The target is a hemerythrin from Alphaproteobacteria, possibly a single domain of the protein, and the binder is an antibody Fv.

Target sequence: MNEQAIAPGERVVDVRIIDPGVRHTIIQQLFSHLRDGQTLQLVVDHNPRRLKLLLEAGSGGRFSWDDLESGPDVWRVRIGRGGRA

Starting Fv: VH: DVQLQESGPSLVKPSQTLSLTCSVTGDSIEFDSWSWIRKFPGNRLEYMGYVNDDGETGYNPSLKSRISITRDTSKNQYYLDLNSVTTEDTATYYCANGGFWYWGQGTLVTVSA VL: DIVLTQSPATLSVTPGNSVSLSCRASQSVKDDLHWYQQKSHESPRLLIKYAKNRLSGIPSRFSGSGSGTDFTLSINSVETEDFGMYFCQQVYGSNKTFGGGTKLEIK

Predicted complex (target, then binder):
């Protein structure tokens, strides 16, 4: 028997070096290409509350959001497709 | 485009409170953290502190007893209050966002009798 | 407090030559080091984030290197618009301290 303990292909995106004017567009694009079981990890320099709201609105609540680190200097979140908030 | 602009008095007397406003246009302040930085004569920069998106603050320990940073999201502004100023507080004061992508133009405040 | 020591305090250079500016931290700040340019009567201009990430719109003659305690800003073929003050800033700690600056001036 073999099973996948962790979904392969998780990318870690350091948002702190991405121009704020294009951040949400890039992240929404990456999120839209996630398949079931795939995740994306984001590293940010602010609470990504606006992004969470945008993904909730765009996905109808069909995503997962795991806070891995919650400030005050660095936020780290894991996002995935197919979960319910 | 996001723009920041400092405003407030250019002259403050010793022992008074220095109060500055940072007005932000082009985006809401609700979702970021916001900082104050000052530059002394002689070109030394000092980080003063921040206010986060949930209203929590963090201050430079050397200023902690006299600094307050607050915000008003309805006006899209955040503020610096520095109590009990002395001539050593003479500096150019800058506002900036938490990632330091956006800075105001700076405002010179002179503390003099 | 994490102290950042910049050297030299002043660097005189003829346009067309290359220079390196040093920033040394009193303890490791990992890669959490930013570089700024500031010209007279202007606000600081962010050049490099997290030691080596040059921002959009910054000329390719600027580059950053280093990690931990020793960091370098390199300017290849200095141009006349490059003269001014250069500052490093660490963002590893919550009190995000700045270095004392290096003045880049025409020789």
């Amino acid at each position: 028997m073999n099973e996948q303990a962790i979904a392969p292909g998780e990318r870690v995106v350091d948002v702190r070096i991405i121009d704020p004017g294009v951040r949400h567009t890039i992240i929404q694009q990456l999120f839209s290409h996630l398949r079931d079981g795939q995740t994306l990890q984001l590293v940010v320099d602010h609470n990504p509350r606006r992004l969470k709201l945008l993904l909730e609105a765009g996905s109808g609540g069909r995503f997962s959001w795991d806070d891995l680190e919650s400030g005050p200097d660095v936020w780290r979140v894991r996002i995935g497709r197919g979960g319910r908030a | 485009d996001v723009q920041l602009q400092e405003s407030g008095p250019s002259l403050v007397k010793p022992s008074q409170t220095l109060s500055l406003t940072c007005s932000v246009t082009g985006d809401s302040i609700e979702f970021d953290s916001w900082s104050w930085i000052r530059k002394f004569p002689g070109n030394r920069l000092e980080y003063m502190g921040y206010v986060n998106d949930d209203g929590e603050t963090g201050y430079n320990p050397s200023l902690k007893s006299r600094i307050s940073i607050t915000r008003d999201t309805s006006k899209n502004q955040y503020y610096l209050d520095l109590n009990s100023v002395t001539t050593e507080d003479t500096a150019t004061y800058y506002c900036a966002n938490g990632g330091f992508w956006y800075w105001g133009q700076g405002t010179l405040v002179t503390v003099s009798a | 407090d994490i102290v950042l020591t910049q050297s030299p305090a002043t660097l005189s250079v003829t346009p067309g030559n290359s220079v390196s500016l040093s920033c040394r931290a009193s303890q490791s700040v990992k890669d959490d080091l930013h570089w700024y340019q500031q010209k007279s009567h202007e606000s600081p201009r962010l050049l490099i984030k997290y030691a080596k990430n040059r921002l959009s719109g910054i000329p390719s003659r600027f580059s950053g290197s280093g990690s931990g305690t020793d960091f370098t800003l390199s300017i290849n073929s200095v141009e006349t618009e490059d003269f001014g003050m250069y500052f490093c800033q660490q963002v590893y700690g919550s009190n995000k301290t700045f270095g004392g600056g290096t003045k880049l001036e025409i020789k």

The site comprises a mostly loop stretch from R16 to P20 with the nearby helical R23, a polar loop from D45 to N47 leading to the helical R49 and R50, and a patch formed by S70, P72, D73 and W75. Binder residues carry the prefix HC (heavy chain) or LC (light chain), and unprefixed residues belong to the target. Numbering is sequential along each chain.

All structures and binding outcomes here are computational predictions, and none has been measured. Each variant is compared with the parent sequence, the best design up to that point.

## Variant 1: HC F31D + HC Y102V

HC F31, in CDR-H1, packs against R49 and R50, while HC Y102, in CDR-H3, rests on P20. The variant is inferior by the score and is dropped. The aspartate forms salt bridges with both arginines, but the valine loses P20 and LC Y50 loses I17. The new charge pairs may not repay that lost packing.

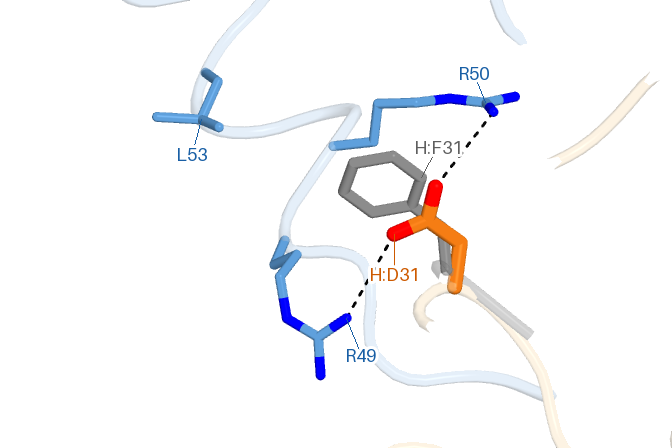
HC F31D beside target R49, R50 and L53, with the old side chain gray, the new one orange and target residues blue. Here and below, any dashes link polar atoms that lie close in one sampled model; a bond that most other predictions lack is treated as absent in the text.

## Variant 2: HC D27Y

HC D27, in CDR-H1, makes a salt bridge with R50. The score marks its replacement as far inferior, and no reliable complex is predicted. Tyrosine removes the charge and adds bulk, either of which could unsettle this contact.

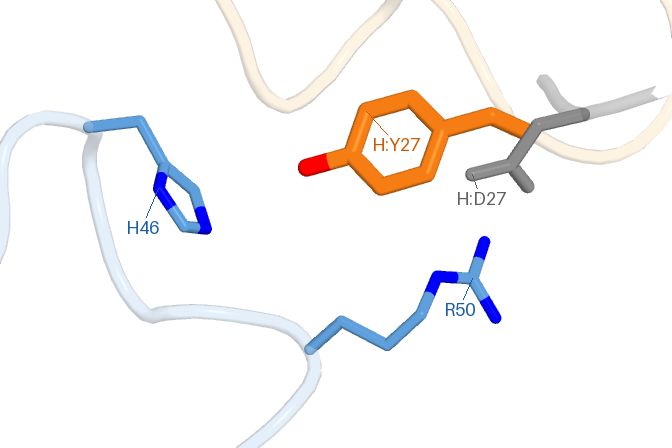
HC D27Y with target H46 and R50.

## Variant 3: HC E30M + HC F31K

HC E30 engages R49 through a salt bridge and a backbone hydrogen bond, and HC F31 lies against R49 and R50. This pair is far inferior by the score, with no dependable binding geometry. Removing an acid and adding a base beside two arginines plausibly creates repulsion.

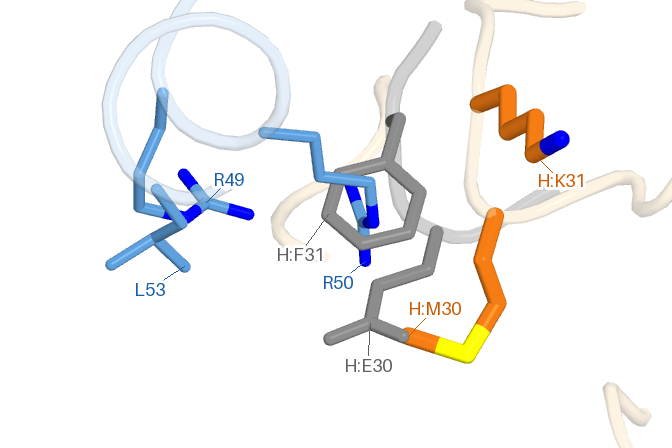
HC E30M + HC F31K near target R49, R50 and L53.

## Variant 4: HC F31Y + HC D54K

HC F31 packs against the arginine pair, whereas HC D54, in CDR-H2, has no consistent target contact. The variant is superior by the score and becomes the parent sequence. The tyrosine keeps the arginine packing and adds N47, including a hydrogen bond between backbones. The lysine grazes S70, and HC E30 loses its salt bridge. Closer seating against N47 may help, but neither mutation can be credited alone.

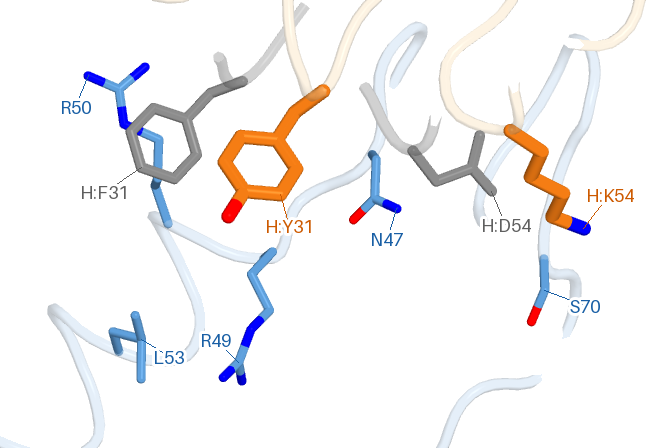
HC F31Y + HC D54K with target N47, R49, R50, L53 and S70.

## Variant 5: HC G98I + HC G99S

In CDR-H3, HC G98 makes no lasting contact and HC G99 only brushes D45. By the score, the result is inferior. The serine hydrogen-bonds to D45 and the isoleucine just reaches it, while HC D53 loses its packing on W75. Replacing adjacent glycines may strain the loop, though the contacts do not settle the cause.

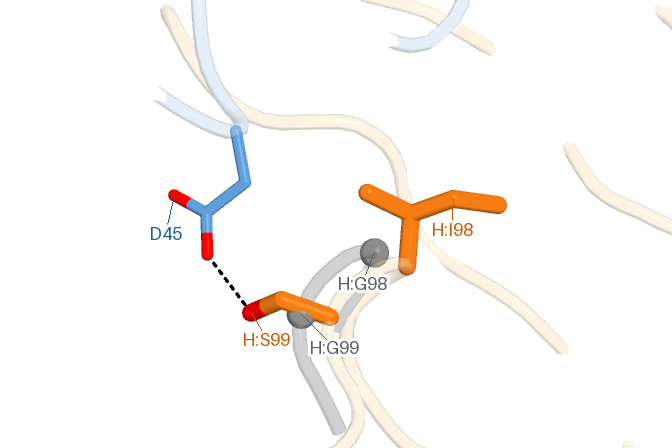
HC G98I + HC G99S beside target D45.

## Variant 6: HC K54G + LC G93N

HC K54 lightly touches S70, and LC G93, in CDR-L3, has no regular partner. The score finds this variant inferior. Neither new residue engages the target, and HC Y31 loses its packing on N47 while HC E30 regains its salt bridge. The lysine may help position the heavy chain, but the light-chain mutation could also be responsible.

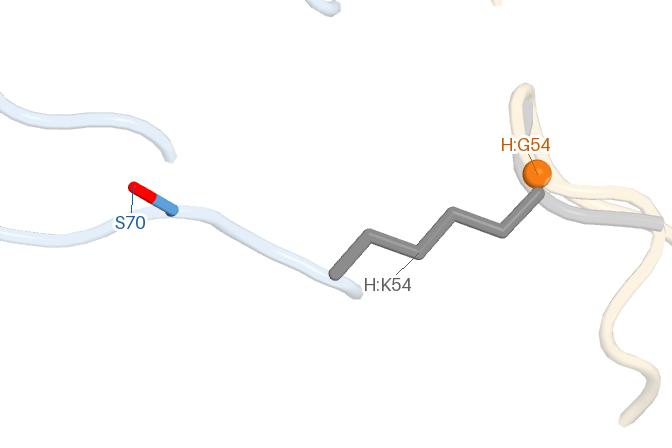
HC K54G near target S70.

## Variant 7: HC Y102I + LC N53F

HC Y102 contacts P20, and LC N53, in CDR-L2, contacts I17. The combination proves far inferior by the score. The phenylalanine still packs against I17, but the isoleucine loses P20, as valine did. Aromatic rings stack well on proline, so that loss is a plausible contributor.

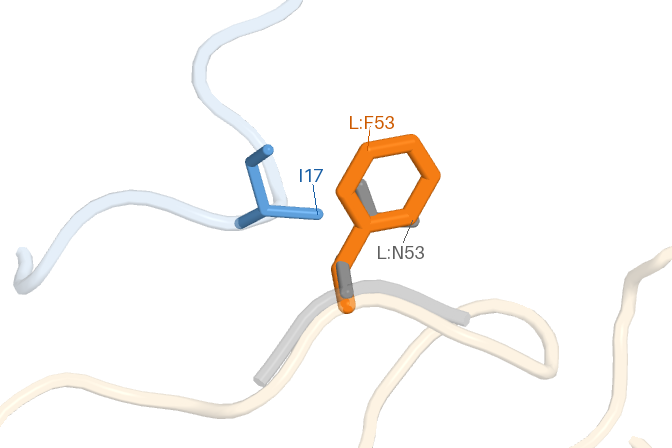
LC N53F against target I17.

## Variant 8: HC Y102F + LC Y50D

HC Y102 rests on P20, while LC Y50, in CDR-L2, lies across R16 and I17. Against the parent sequence, the variant scores as far inferior, and no trustworthy complex emerges. Losing the light-chain ring seems more disruptive than losing the heavy-chain hydroxyl, although the two effects are not separated.

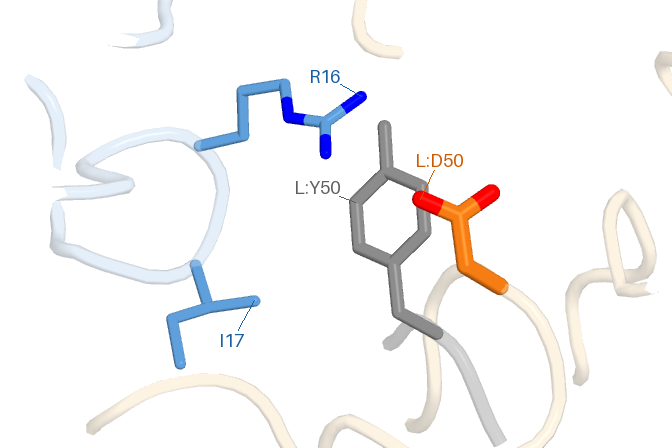
LC Y50D with target R16 and I17.

## Variant 9: HC Y31F + HC N52S

HC Y31 contacts N47, R49 and R50, and HC N52, in CDR-H2, skims P72. Superior by the score, this variant becomes the parent sequence. Phenylalanine keeps the tyrosine's contacts, and serine still only skims P72. Nearby, HC Y50 now packs on P72, while HC S33 and HC K54 hydrogen-bond to the backbones of P72 and S70, respectively. The smaller serine may let these neighbours approach, though it is not tested alone.

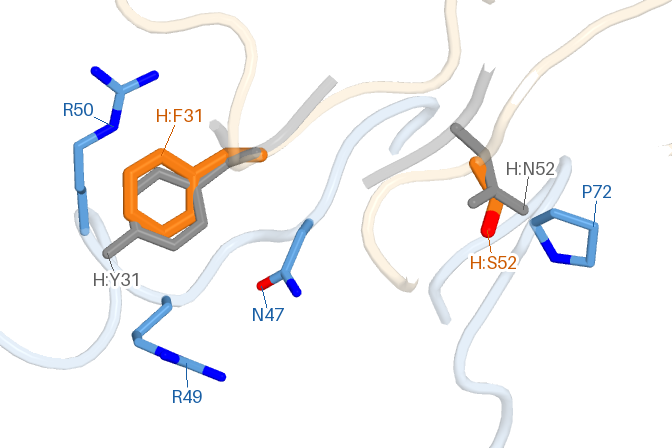
HC Y31F + HC N52S with target N47, R49, R50 and P72.

## Variant 10: HC W101D

HC W101, in CDR-H3, covers I17, I18, D19 and P20 and hydrogen-bonds to D45. Its replacement is far inferior by the score. Aspartate keeps only the P20 packing and brings a negative charge close to D45, while LC K49 sits near the like-charged R23. Lost surface coverage and repulsion probably both matter.

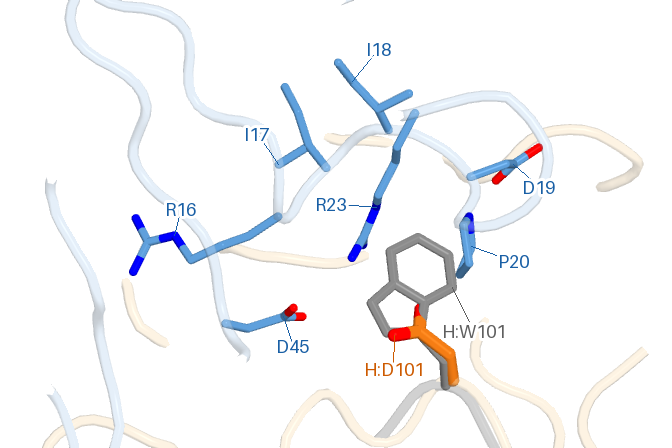
HC W101D with target R16 through P20, R23 and D45.

## Variant 11: HC G98I

HC G98 has no stable contact with the target. The score rates the mutation superior, and it enters the parent sequence. Isoleucine packs against D73, LC K96 adds packing on that same residue, and HC S52 settles on P72. The larger side chain probably fills spare room. Its different outcome in variant 5 could reflect either HC G99S or the earlier parent sequence.

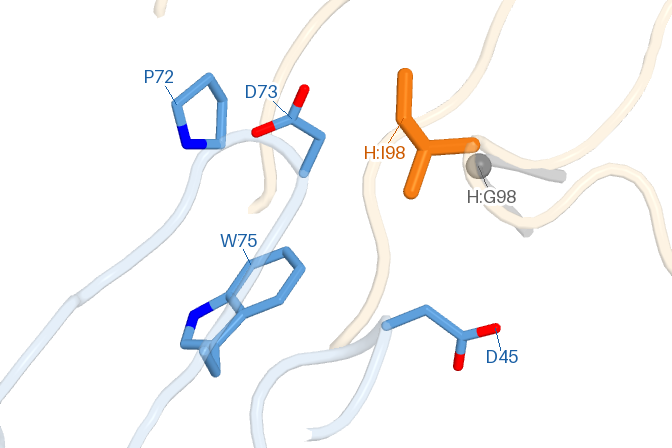
HC G98I with target D45, P72, D73 and W75.

## Variant 12: HC F31S + HC W101N

HC F31 packs on N47, R49 and R50, and HC W101 spans I17 to P20 while bonding to D45. Together the mutations are far inferior by the score. Serine retains only the backbone bond to N47. Asparagine keeps P20 and the D45 bond but uncovers I17 to D19, suggesting that polar contacts cannot replace the broad packing.

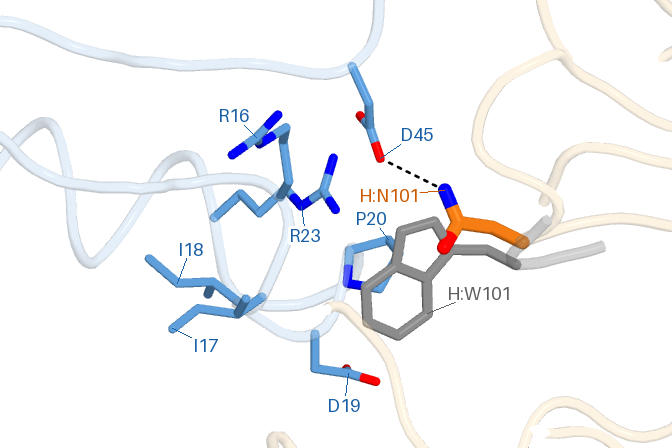
HC W101N with target R16 through P20, R23 and D45.

## Variant 13: LC Y50F

LC Y50 packs against R16 and I17 and hydrogen-bonds to R16. The score is essentially unchanged, so the parent sequence stays. Phenylalanine loses the hydrogen bond but preserves the packing, which suggests that the ring does most of the work.

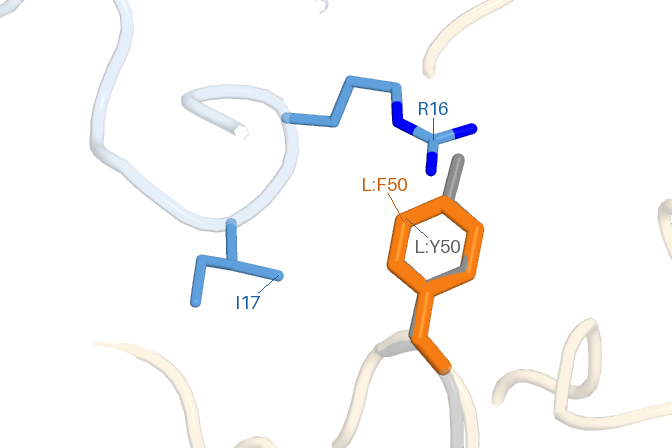
LC Y50F against target R16 and I17.

## Variant 14: HC F31N

HC F31 combines packing on N47, R49 and R50 with a backbone bond to N47. The variant is comparable by the score and is not adopted. Asparagine keeps the backbone bond and trades the packing for a hydrogen bond to R49, while HC D53 gains one to W75. These bonds apparently compensate, so a ring is not essential here.

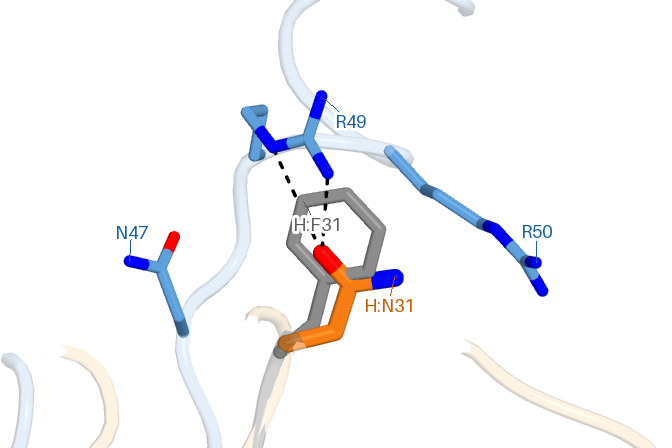
HC F31N with target N47, R49 and R50.

## Variant 15: HC D53E

HC D53, in CDR-H2, hydrogen-bonds to N47 and packs against N47 and W75. The longer acid is inferior by the score. Glutamate keeps these contacts and adds a bond to W75, but HC F31 loses its packing on N47. The extra methylene may displace neighbours in a closely fitted spot.

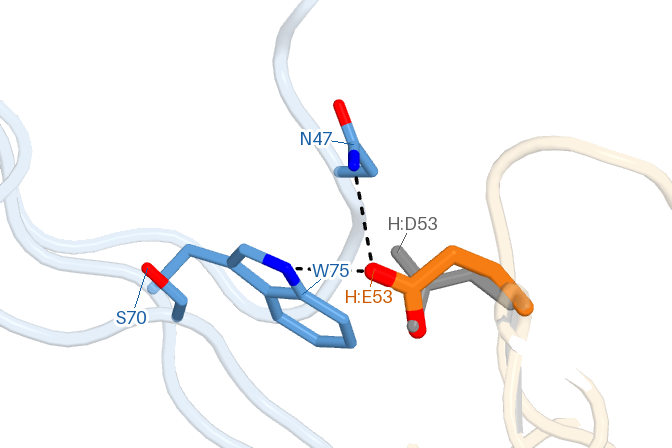
HC D53E with target N47, S70 and W75.

## Variant 16: HC I98G + HC W101Y

HC I98 packs on D73, and HC W101 covers I17 to P20 and bonds to D45. This variant scores as far inferior. Glycine gives up D73, undoing an earlier gain. Tyrosine keeps P20 and reaches R23 and the R16 backbone, but loses I17 to D19 and D45. HC Y102 and LC Y50 also lose packing, suggesting that a single ring cannot stand in for the indole.

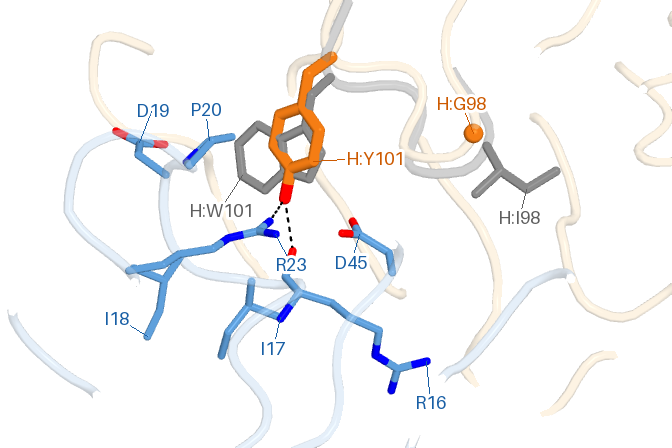
HC I98G + HC W101Y with target R16 through P20, R23 and D45.

## Variant 17: HC F31Y + HC W101R

HC F31 lies against N47, R49 and R50, while HC W101 links the I17 to P20 stretch with D45. The score places the variant as inferior. Tyrosine loses its packing on N47, and arginine finds no steady partner. HC Y102 leaves P20, LC Y50 leaves I17, and the framework residue LC K49 loses its salt bridge with D45. Tryptophan probably supports this whole cluster, although the contacts do not explain why this setback is milder than those of its other replacements.

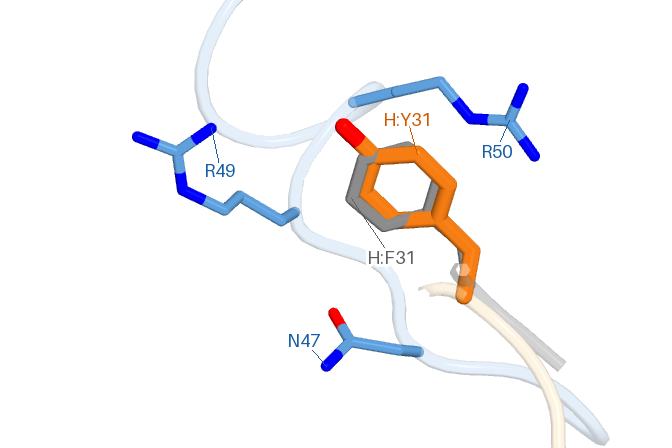
HC F31Y with target N47, R49 and R50.

## Variant 18: HC D53G + LC K96R

HC D53 contacts N47 and W75, and LC K96, in CDR-L3, packs against D73 and forms a salt bridge with it. By the score, the pair is far inferior. Glycine loses both partners, and arginine keeps the salt bridge without the packing. HC S52 and HC K54 also release P72 and S70, so a loosened CDR-H2 is a likely contributor.

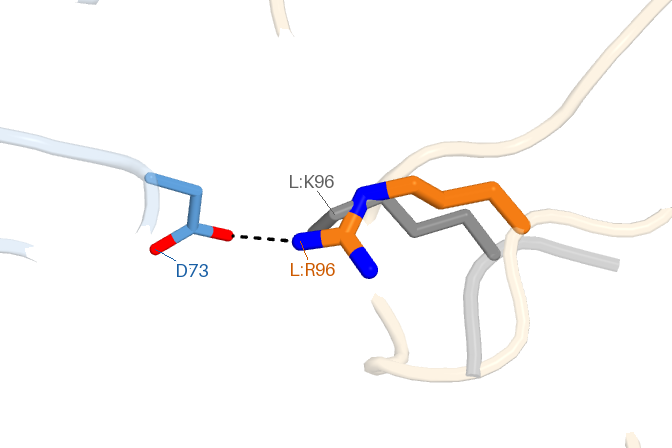
LC K96R beside target D73.

## What the target asks of a binder

The best design is variant 11, which differs from the start by HC N52S + HC D54K + HC G98I. It is far superior to the start by the score, and its interface is predicted with confidence.

Final Fv: VH: DVQLQESGPSLVKPSQTLSLTCSVTGDSIEFDSWSWIRKFPGNRLEYMGYVSDKGETGYNPSLKSRISITRDTSKNQYYLDLNSVTTEDTATYYCANIGFWYWGQGTLVTVSA VL: DIVLTQSPATLSVTPGNSVSLSCRASQSVKDDLHWYQQKSHESPRLLIKYAKNRLSGIPSRFSGSGSGTDFTLSINSVETEDFGMYFCQQVYGSNKTFGGGTKLEIK

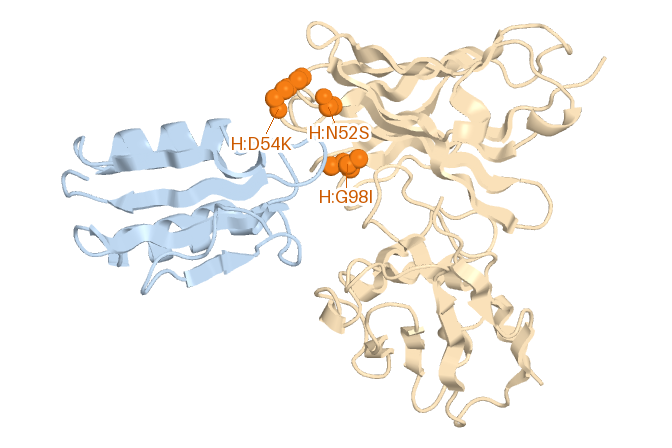
The whole final complex, with the target pale blue, the binder pale orange and side chains that differ from the start shown as orange spheres.

The predictions favor broad aromatic coverage of R16 to P20. Tryptophan at HC 101 is the clearest preference, since every variant replacing it is inferior. Tyrosine at HC 102 covers P20, and either tyrosine or phenylalanine serves at LC 50.

Around N47, R49 and R50, they favor aspartate at HC 27 and the short aspartate at HC 53. HC 31 accepts an aromatic ring or an asparagine that bonds to R49, with the backbone bond to N47 retained in both cases.

Along S70 to D73, they favor isoleucine at HC 98, with glycine kept at HC 99 and lysine at LC 96. A small serine at HC 52 and lysine at HC 54 also fit, though their individual contributions are unresolved.

The predictions argue against placing an acid at HC 101 near D45, making CDR-H1 more positive beside the arginines, or lengthening HC 53. Added hydrogen bonds and salt bridges often fail to improve predicted binding when neighbouring packing is lost.